Substitutions in a minibinder against a YbjN domain-containing protein

The target is a YbjN domain-containing protein from Phaeodactylibacter.

Target sequence: MTTKKVQRALDKAGYHYEGEPGAWLLYESKYILLLFSDETENRLRIFTPVIESNEIGPQQLEQMLTANFLDAQDARYSLHEGFVVSLFTHPLRSMTREQLYDGIQQVINLSRSFGSSYSGSSAGPDPPLEKEEDEALKKRT

Starting binder sequence: MSKKEKELIELIKDYVKLLKKIIKLLKRILKDPRSRGKFGISAAKLRRFIKTFEKAFERNKRKLQ

Predicted starting complex, target first:
């Protein structure tokens, strides 16, 4: 894809977003995602902050690294600017629309499941209401 | 105030918390040239995003009065 084709793909799927070609703020399933395309570096990045790094300990970081291998598919937890973020990256030119839409969903899923990864060591949040939100997303696409 | 209005207020509170996180992250990216360089985004675009979210934050915070 090109940067212009990324924007057309967001429009075709009916995503609610703000911004301009190359830098978008995507509103989806109670999340705000940052989408950046860079044609010079041939990269698309999709990410959202999950929690500040100072709110988690070493054991939670190890659990995130394990989830990156076992559960995160092509997305991953990462540390950036004092935050744990859910991040998806892909080469821009070779990316298909389906890969873009899947990447958006992978970041959302990884962000939603953060509490589940966390709950083994404390009274964590309830499991995500994943089915209702996924069904709403499917209806939009 | 009704129970439905209280539920709406809780949703707005959650959105305000999310906006705070996004604004904080964007400001940190803006202040770090390595971070900005990784995303290929100009300081001007980042400042526009921060301004957009700050306006949304103020609008939604007023709804909680």

All structures and binding changes described here are computed predictions, not experimental observations.

1. In the starting binder, L18 on helix 1 touches target Y31 and I32, and loop residue D32 lies against target E81. Is L18A + D32N good or bad for binding?

Result: Good, by prediction, and this candidate becomes the parent sequence. A18 keeps only the I32 contact, while N32 hydrogen-bonds to E81. Relieving repulsion between two acids plausibly helps, but neither substitution is tested alone.

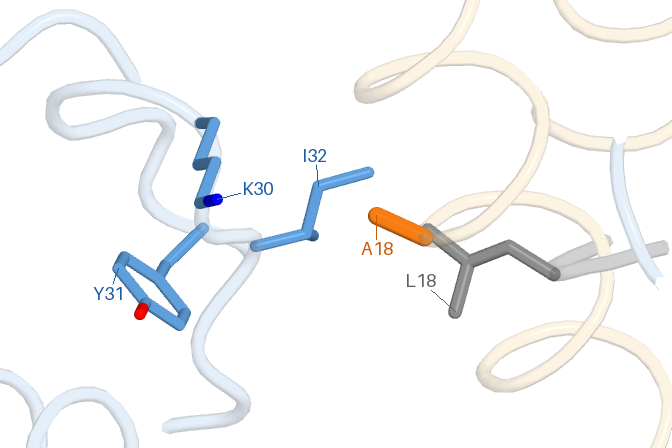
L18A beside target K30, Y31 and I32, with the old side chain gray, the new one orange and target residues blue. Dashes in these pictures mark polar contacts in a single prediction; only those that persist from model to model count as bonds in the text.

2. On binder helix 1, L19 touches target I32, and L25 rests against target F47, P49, E81 and F83. Is the L19F + L25N candidate a better binder than the parent sequence?

Result: No, it is predicted to be far poorer. No reliable bound arrangement emerges. Polar asparagine probably suits this largely nonpolar patch badly, though the bulkier F19 may contribute.

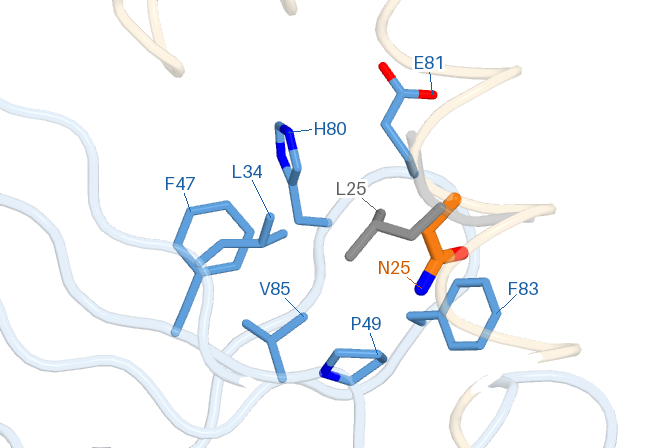
L25N overlaid on the parent's pose, near target F47, P49 and F83.

3. Binder G40, in a loop, only grazes target D38. Does G40D make the binder less effective?

Result: Yes, predicted binding is weaker. D40 brings a negative charge close to D38, and the binder shifts, with its F53 gaining contact with target I32. Repulsion is a likely cause, perhaps alongside the loss of glycine's backbone freedom.

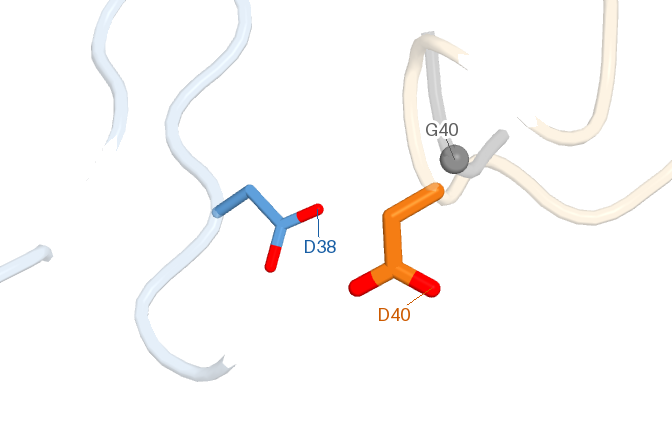
G40D beside target D38.

4. Binder L25 sits on the patch formed by target F47, P49, E81 and F83. Is L25S good or bad for binding?

Result: Bad, with a large predicted loss. The binder can no longer be placed with confidence. This substitution isolates position 25, and suggests that a small polar side chain cannot replace leucine's packing against the target's rings.

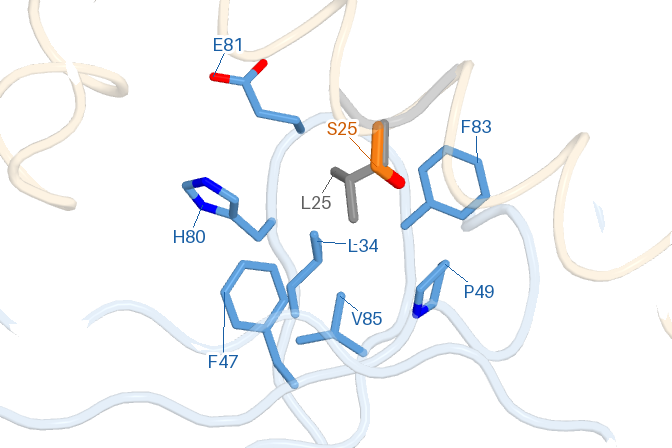
L25S overlaid on the parent's pose, near target F47, P49 and F83.

5. Binder I22, on helix 1, contacts target I32, L34 and P49. Does the I22L candidate bind better than the parent sequence?

Result: No, it is a poorer binder in the model. L22 retains L34 and P49 but loses I32. The two side chains are the same size and branch differently, so shape appears to matter here.

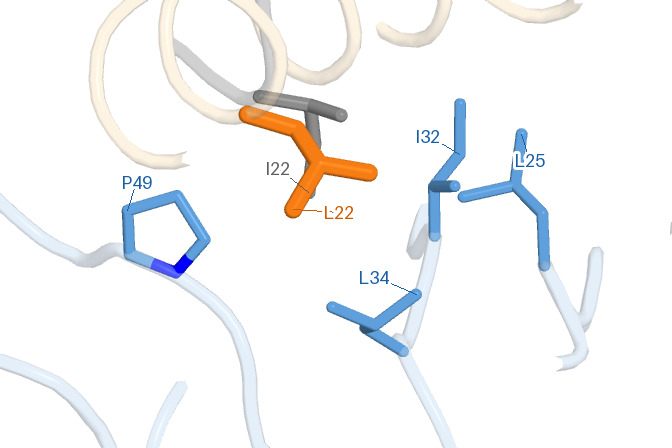
I22L among target L25, I32, L34 and P49.

6. Binder I29 on helix 1 touches target H80, while F39 on helix 2 nestles against target F36, R45, F47 and H80. Does I29N + F39Y weaken binding?

Result: Yes, predicted binding is far weaker. There is no trustworthy pose to inspect. Both substitutions add polar groups that may be costly to bury, and their effects cannot be separated.

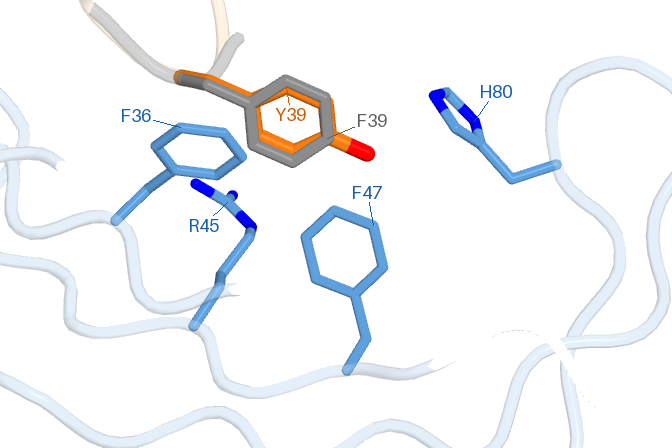
F39Y overlaid on the parent's pose, with target F36, R45, F47 and H80.

7. Binder A18 touches target I32, and S35 on helix 2 hydrogen-bonds to target H80 and E81. Is A18L + S35G good or bad for binding?

Result: Bad, by a wide predicted margin. L18 regains target Y31, but G35 makes no lasting contact. The binder shifts, and its Y15 leaves target Y27. Losing serine's hydrogen bonds or loosening helix 2 could explain this, although the returning leucine may share responsibility.

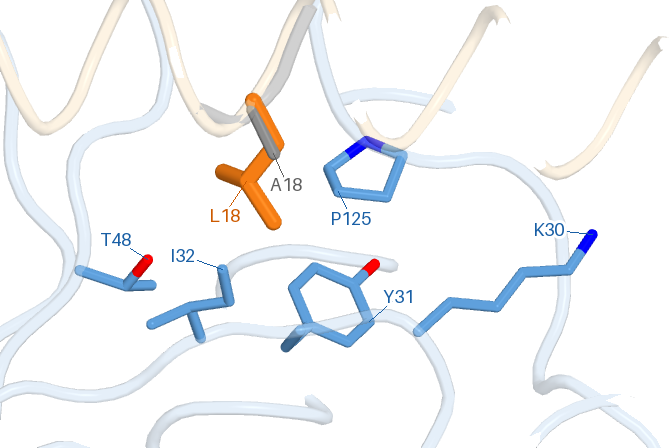
A18L near target K30, Y31 and I32, with the parent overlaid on the new pose.

8. On binder helix 1, K17 touches target L137. Binder R28 forms a salt bridge with target E52, hydrogen-bonds to the E81 backbone and lies against E81 and F83. Is K17M + R28I an improvement on the parent sequence?

Result: No, they are predicted to be on par, and the parent stays. M17 has no stable contact, I28 touches only E81, and binder S35 stops packing against E81. Either the arginine's polar contacts are dispensable or the two substitutions offset each other.

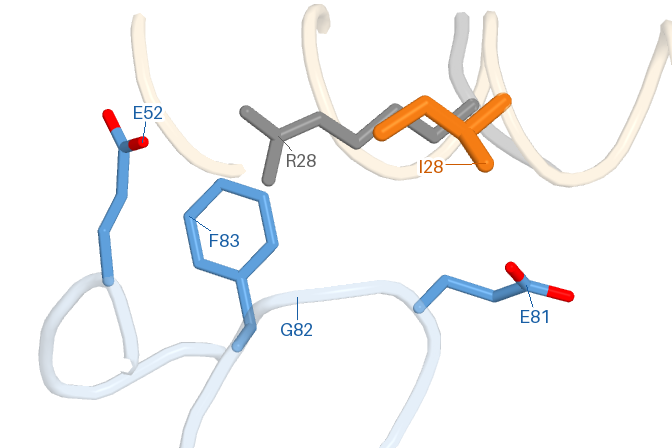
R28I beside target E52, E81, G82 and F83.

9. Binder K17 leans on target L137, near the end of the target chain. Does K17E make the binder less effective?

Result: No, it is predicted to be more effective, and K17E joins the parent sequence. E17 has no persistent target contact, so direct contacts do not explain the gain.

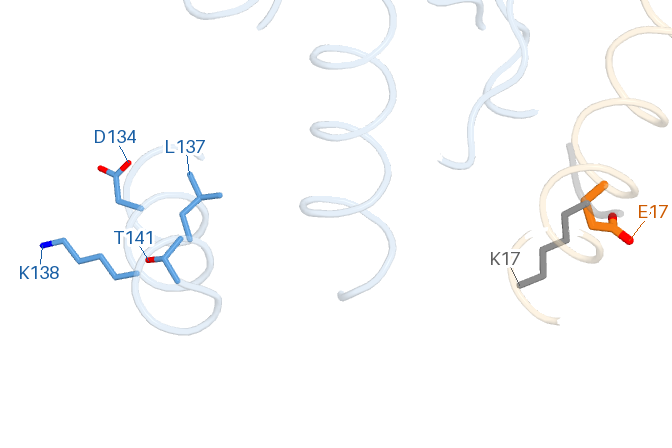
K17E with target D134, L137, K138 and T141.

10. Binder K21, on helix 1, lies across target P49 and F83 and hydrogen-bonds to the backbone of target V50. Is K21L good or bad for binding?

Result: Bad, according to the prediction. L21 keeps the packing but cannot make the hydrogen bond. Elsewhere, binder F53 gains target L34 and binder L25 loses target H80. Lysine probably serves twice here, packing with its carbon chain and bonding with its tip.

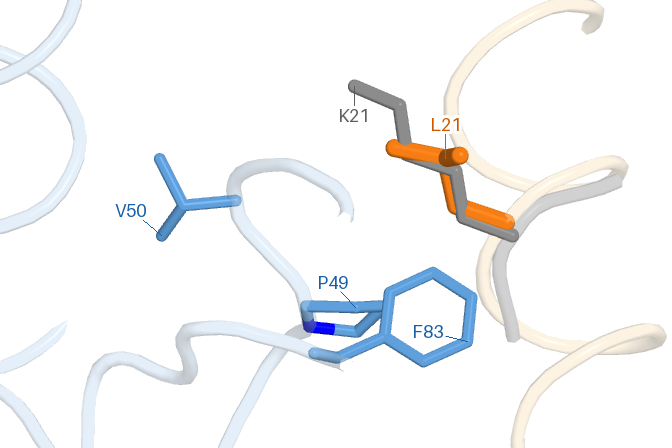
K21L against target P49, V50 and F83.

11. Binder L11, on helix 1, touches target K30. Is the L11Y candidate a better binder than the parent sequence?

Result: No, its computed binding is much poorer. Y11 contacts target S29 and K30 and hydrogen-bonds to the S29 backbone. However, binder Y15, G40 and K45 lose their hydrogen bonds to target S29, D38 and P21, respectively. The larger ring may compete with Y15 and disturb the fit farther away.

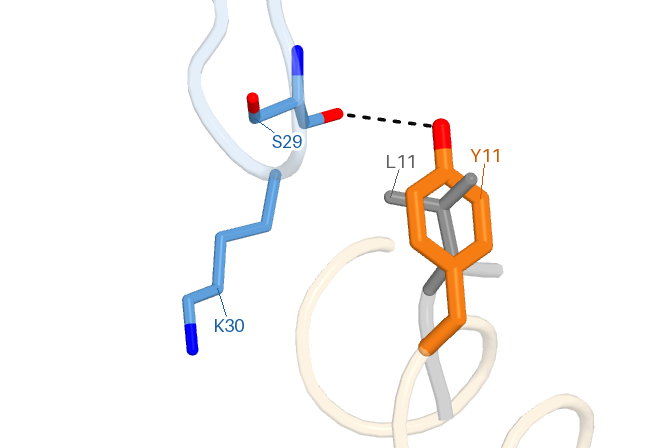
L11Y beside target S29 and K30.

12. Binder L26 on helix 1 touches target L34 and F36, while K45 on helix 3 touches target E20 and hydrogen-bonds to the P21 backbone. Does L26W + K45Y weaken binding?

Result: No, predicted binding is about equal, and the parent stays. W26 keeps the same partners, while Y45 contacts target E20 and A23 and bonds to the E20 backbone. Other packing contacts come and go, so gains and losses may balance.

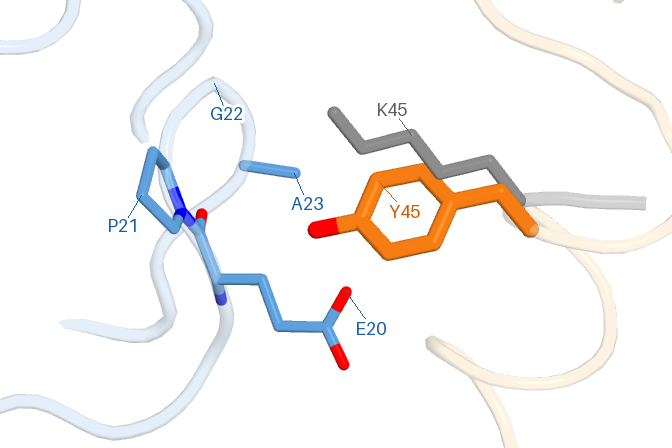
K45Y beside target E20, P21, G22 and A23.

13. Binder F53, on helix 3, rests on the target's L25. Is F53V good or bad for binding?

Result: Good, with a large predicted gain, and F53V joins the parent sequence. V53 still touches target L25, and binder L19 and F49 now reach it too. The smaller side chain probably lets its neighbors close in around this strand residue.

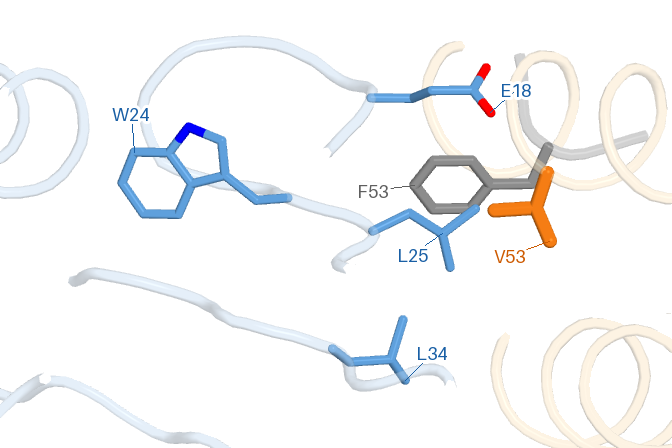
F53V near target E18, W24, L25 and L34.

14. Binder F49, on helix 3, contacts target G19, A23, W24, L25, L34 and F36. Does the F49R candidate bind better than the parent sequence?

Result: No, it is expected to bind far more poorly. R49 forms a salt bridge with target E20 but packs against only E20 and A23. The charge pair apparently cannot make up for the ring's broad nonpolar contact.

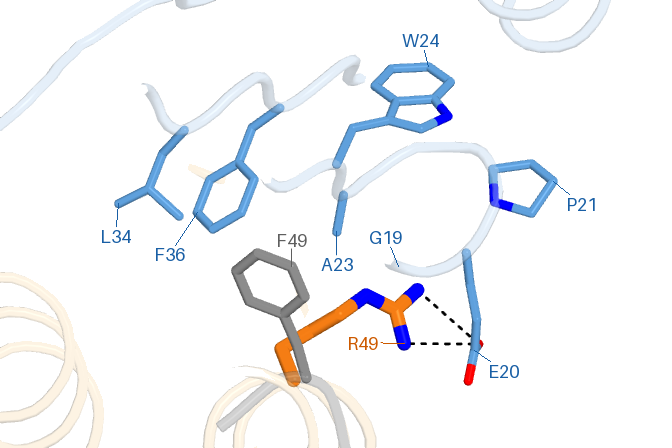
F49R among target E20, A23, W24, L34 and F36.

15. Binder K45 hydrogen-bonds to the backbone of target P21, in a loop. Does K45T make the binder less effective?

Result: No, it is about equally effective in the model, and the parent stays. T45 loses the bond and merely brushes target E20, suggesting that this bond contributes little.

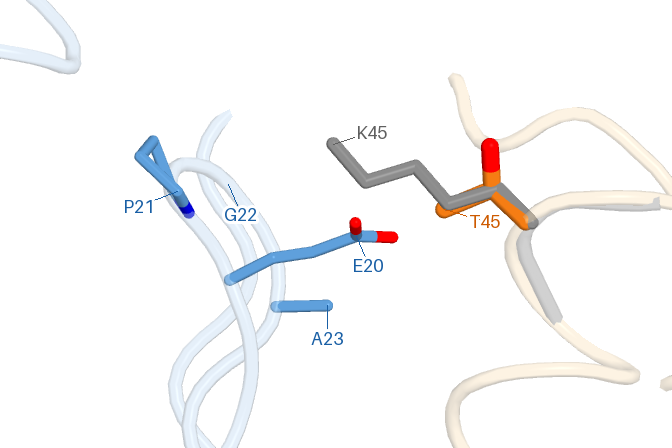
K45T beside target E20, P21, G22 and A23.

16. Binder D14, on helix 1, lies against target K30. Is D14M good or bad for binding?

Result: Neither, by prediction, so D14 stays. M14 also touches K30, which suggests that this contact does not depend on a negative charge.

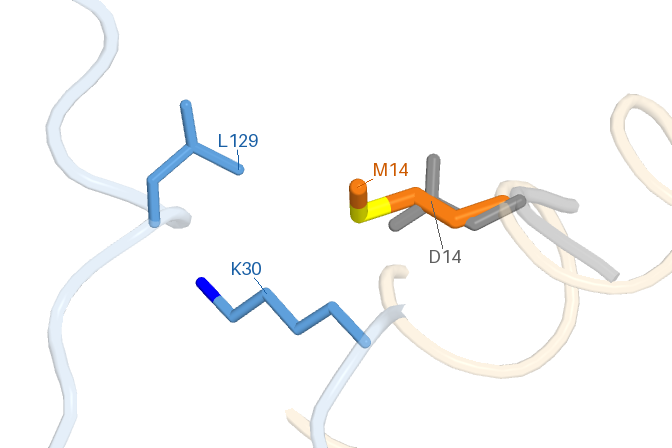
D14M with target K30 and L129.

17. Binder Y15, on helix 1, contacts target Y27, K30 and I32 and hydrogen-bonds to the S29 backbone. Is the Y15R candidate a better binder than the parent sequence?

Result: No, their predicted binding is comparable, and Y15 stays. R15 preserves these contacts and adds a salt bridge to target D134, while binder L11 gains target S29. Arginine seems able to fill tyrosine's role, with no net benefit from the extra charge pair.

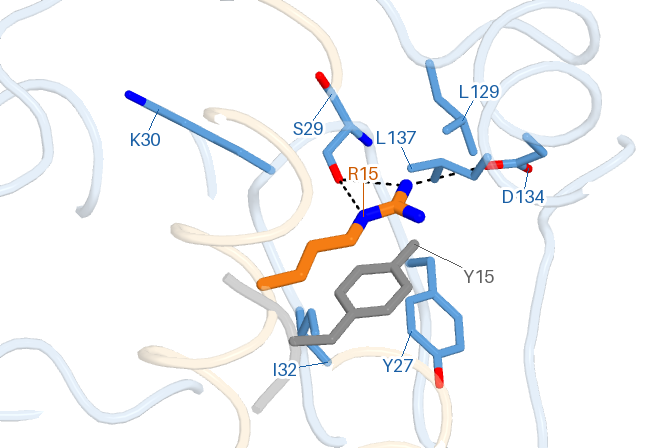
Y15R with target Y27, S29, K30, I32 and D134.

18. Neither binder E17 on helix 1 nor binder S42 in a loop holds a consistent target contact. Does E17R + S42G weaken binding?

Result: No, computed binding is about the same, and the parent stays. R17 reaches target D126 and L129, while G42 remains without a partner. This cautions against explaining the K17E gain by negative charge alone, though S42G could mask an effect.

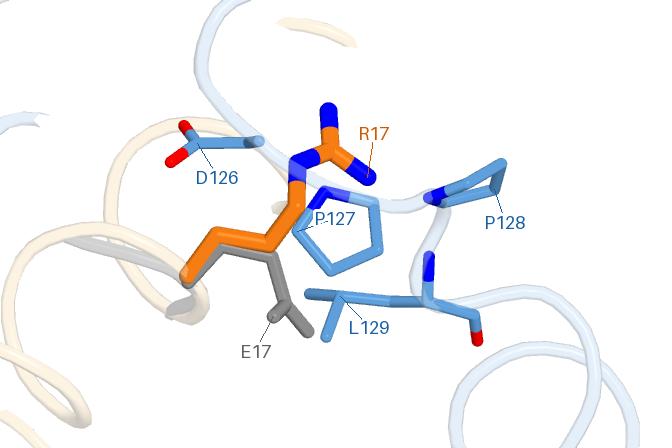
E17R near target D126, P127, P128 and L129, with the parent overlaid on the new pose.

19. Binder K38, on helix 2, hydrogen-bonds through its backbone to target R45. Is K38F good or bad for binding?

Result: Neither, in the prediction, so K38 stays. F38 keeps the bond, which needs no particular side chain, and adds packing against R45. Binder I41 gains target F36, while binder L26, R28 and S35 lose packing against target F36, F83 and E81, respectively. These changes may cancel out.

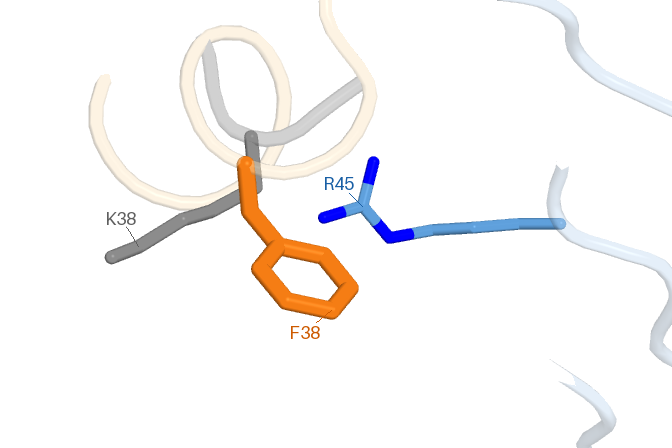
K38F beside target R45.

The best design overall is candidate 13, which carries K17E + L18A + D32N + F53V. It is predicted to bind far better than the starting binder, and its interface is modelled with confidence.

Final binder sequence: MSKKEKELIELIKDYVEALKKIIKLLKRILKNPRSRGKFGISAAKLRRFIKTVEKAFERNKRKLQ

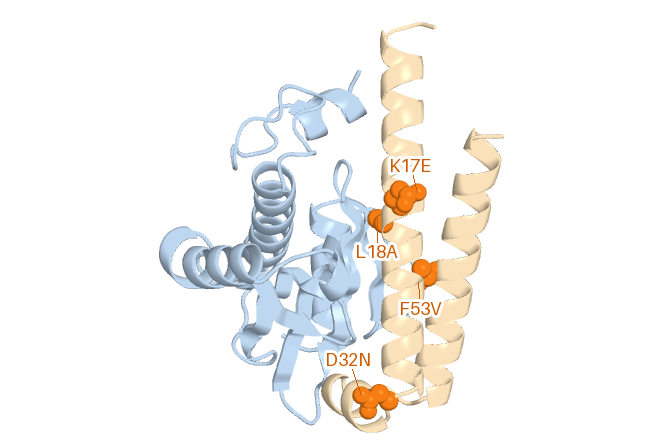
The final complex, with the target pale blue, the binder pale orange and side chains that differ from the start as orange spheres.

Against this target, the predictions favor closely fitted nonpolar side chains over its strands. The clearest cases are binder L25 against target F47, P49 and F83, and binder F49 against target A23, W24, L25, L34 and F36. Shape matters too: isoleucine is preferred to leucine at binder position 22, and valine is strongly preferred to phenylalanine at 53. Binder I29 and F39 look worth keeping, although they are only tested together.

Around that core, the predictions favor binder K21, which reaches the backbone of target V50, and glutamate over lysine at binder position 17, for reasons that remain unclear. Binder A18 and the neutral hydrogen-bonding residues N32 and S35, the latter two near target E81, have support only from paired substitutions. Binder positions 14, 15, 38 and 45 tolerate the replacements tried, as do 26 and 28 within pairs.

The predictions argue against a small polar residue at binder position 25, arginine at 49, tyrosine at 11, and aspartate at 40 facing target D38. They favor preserving the nonpolar fit over adding a salt bridge at its expense.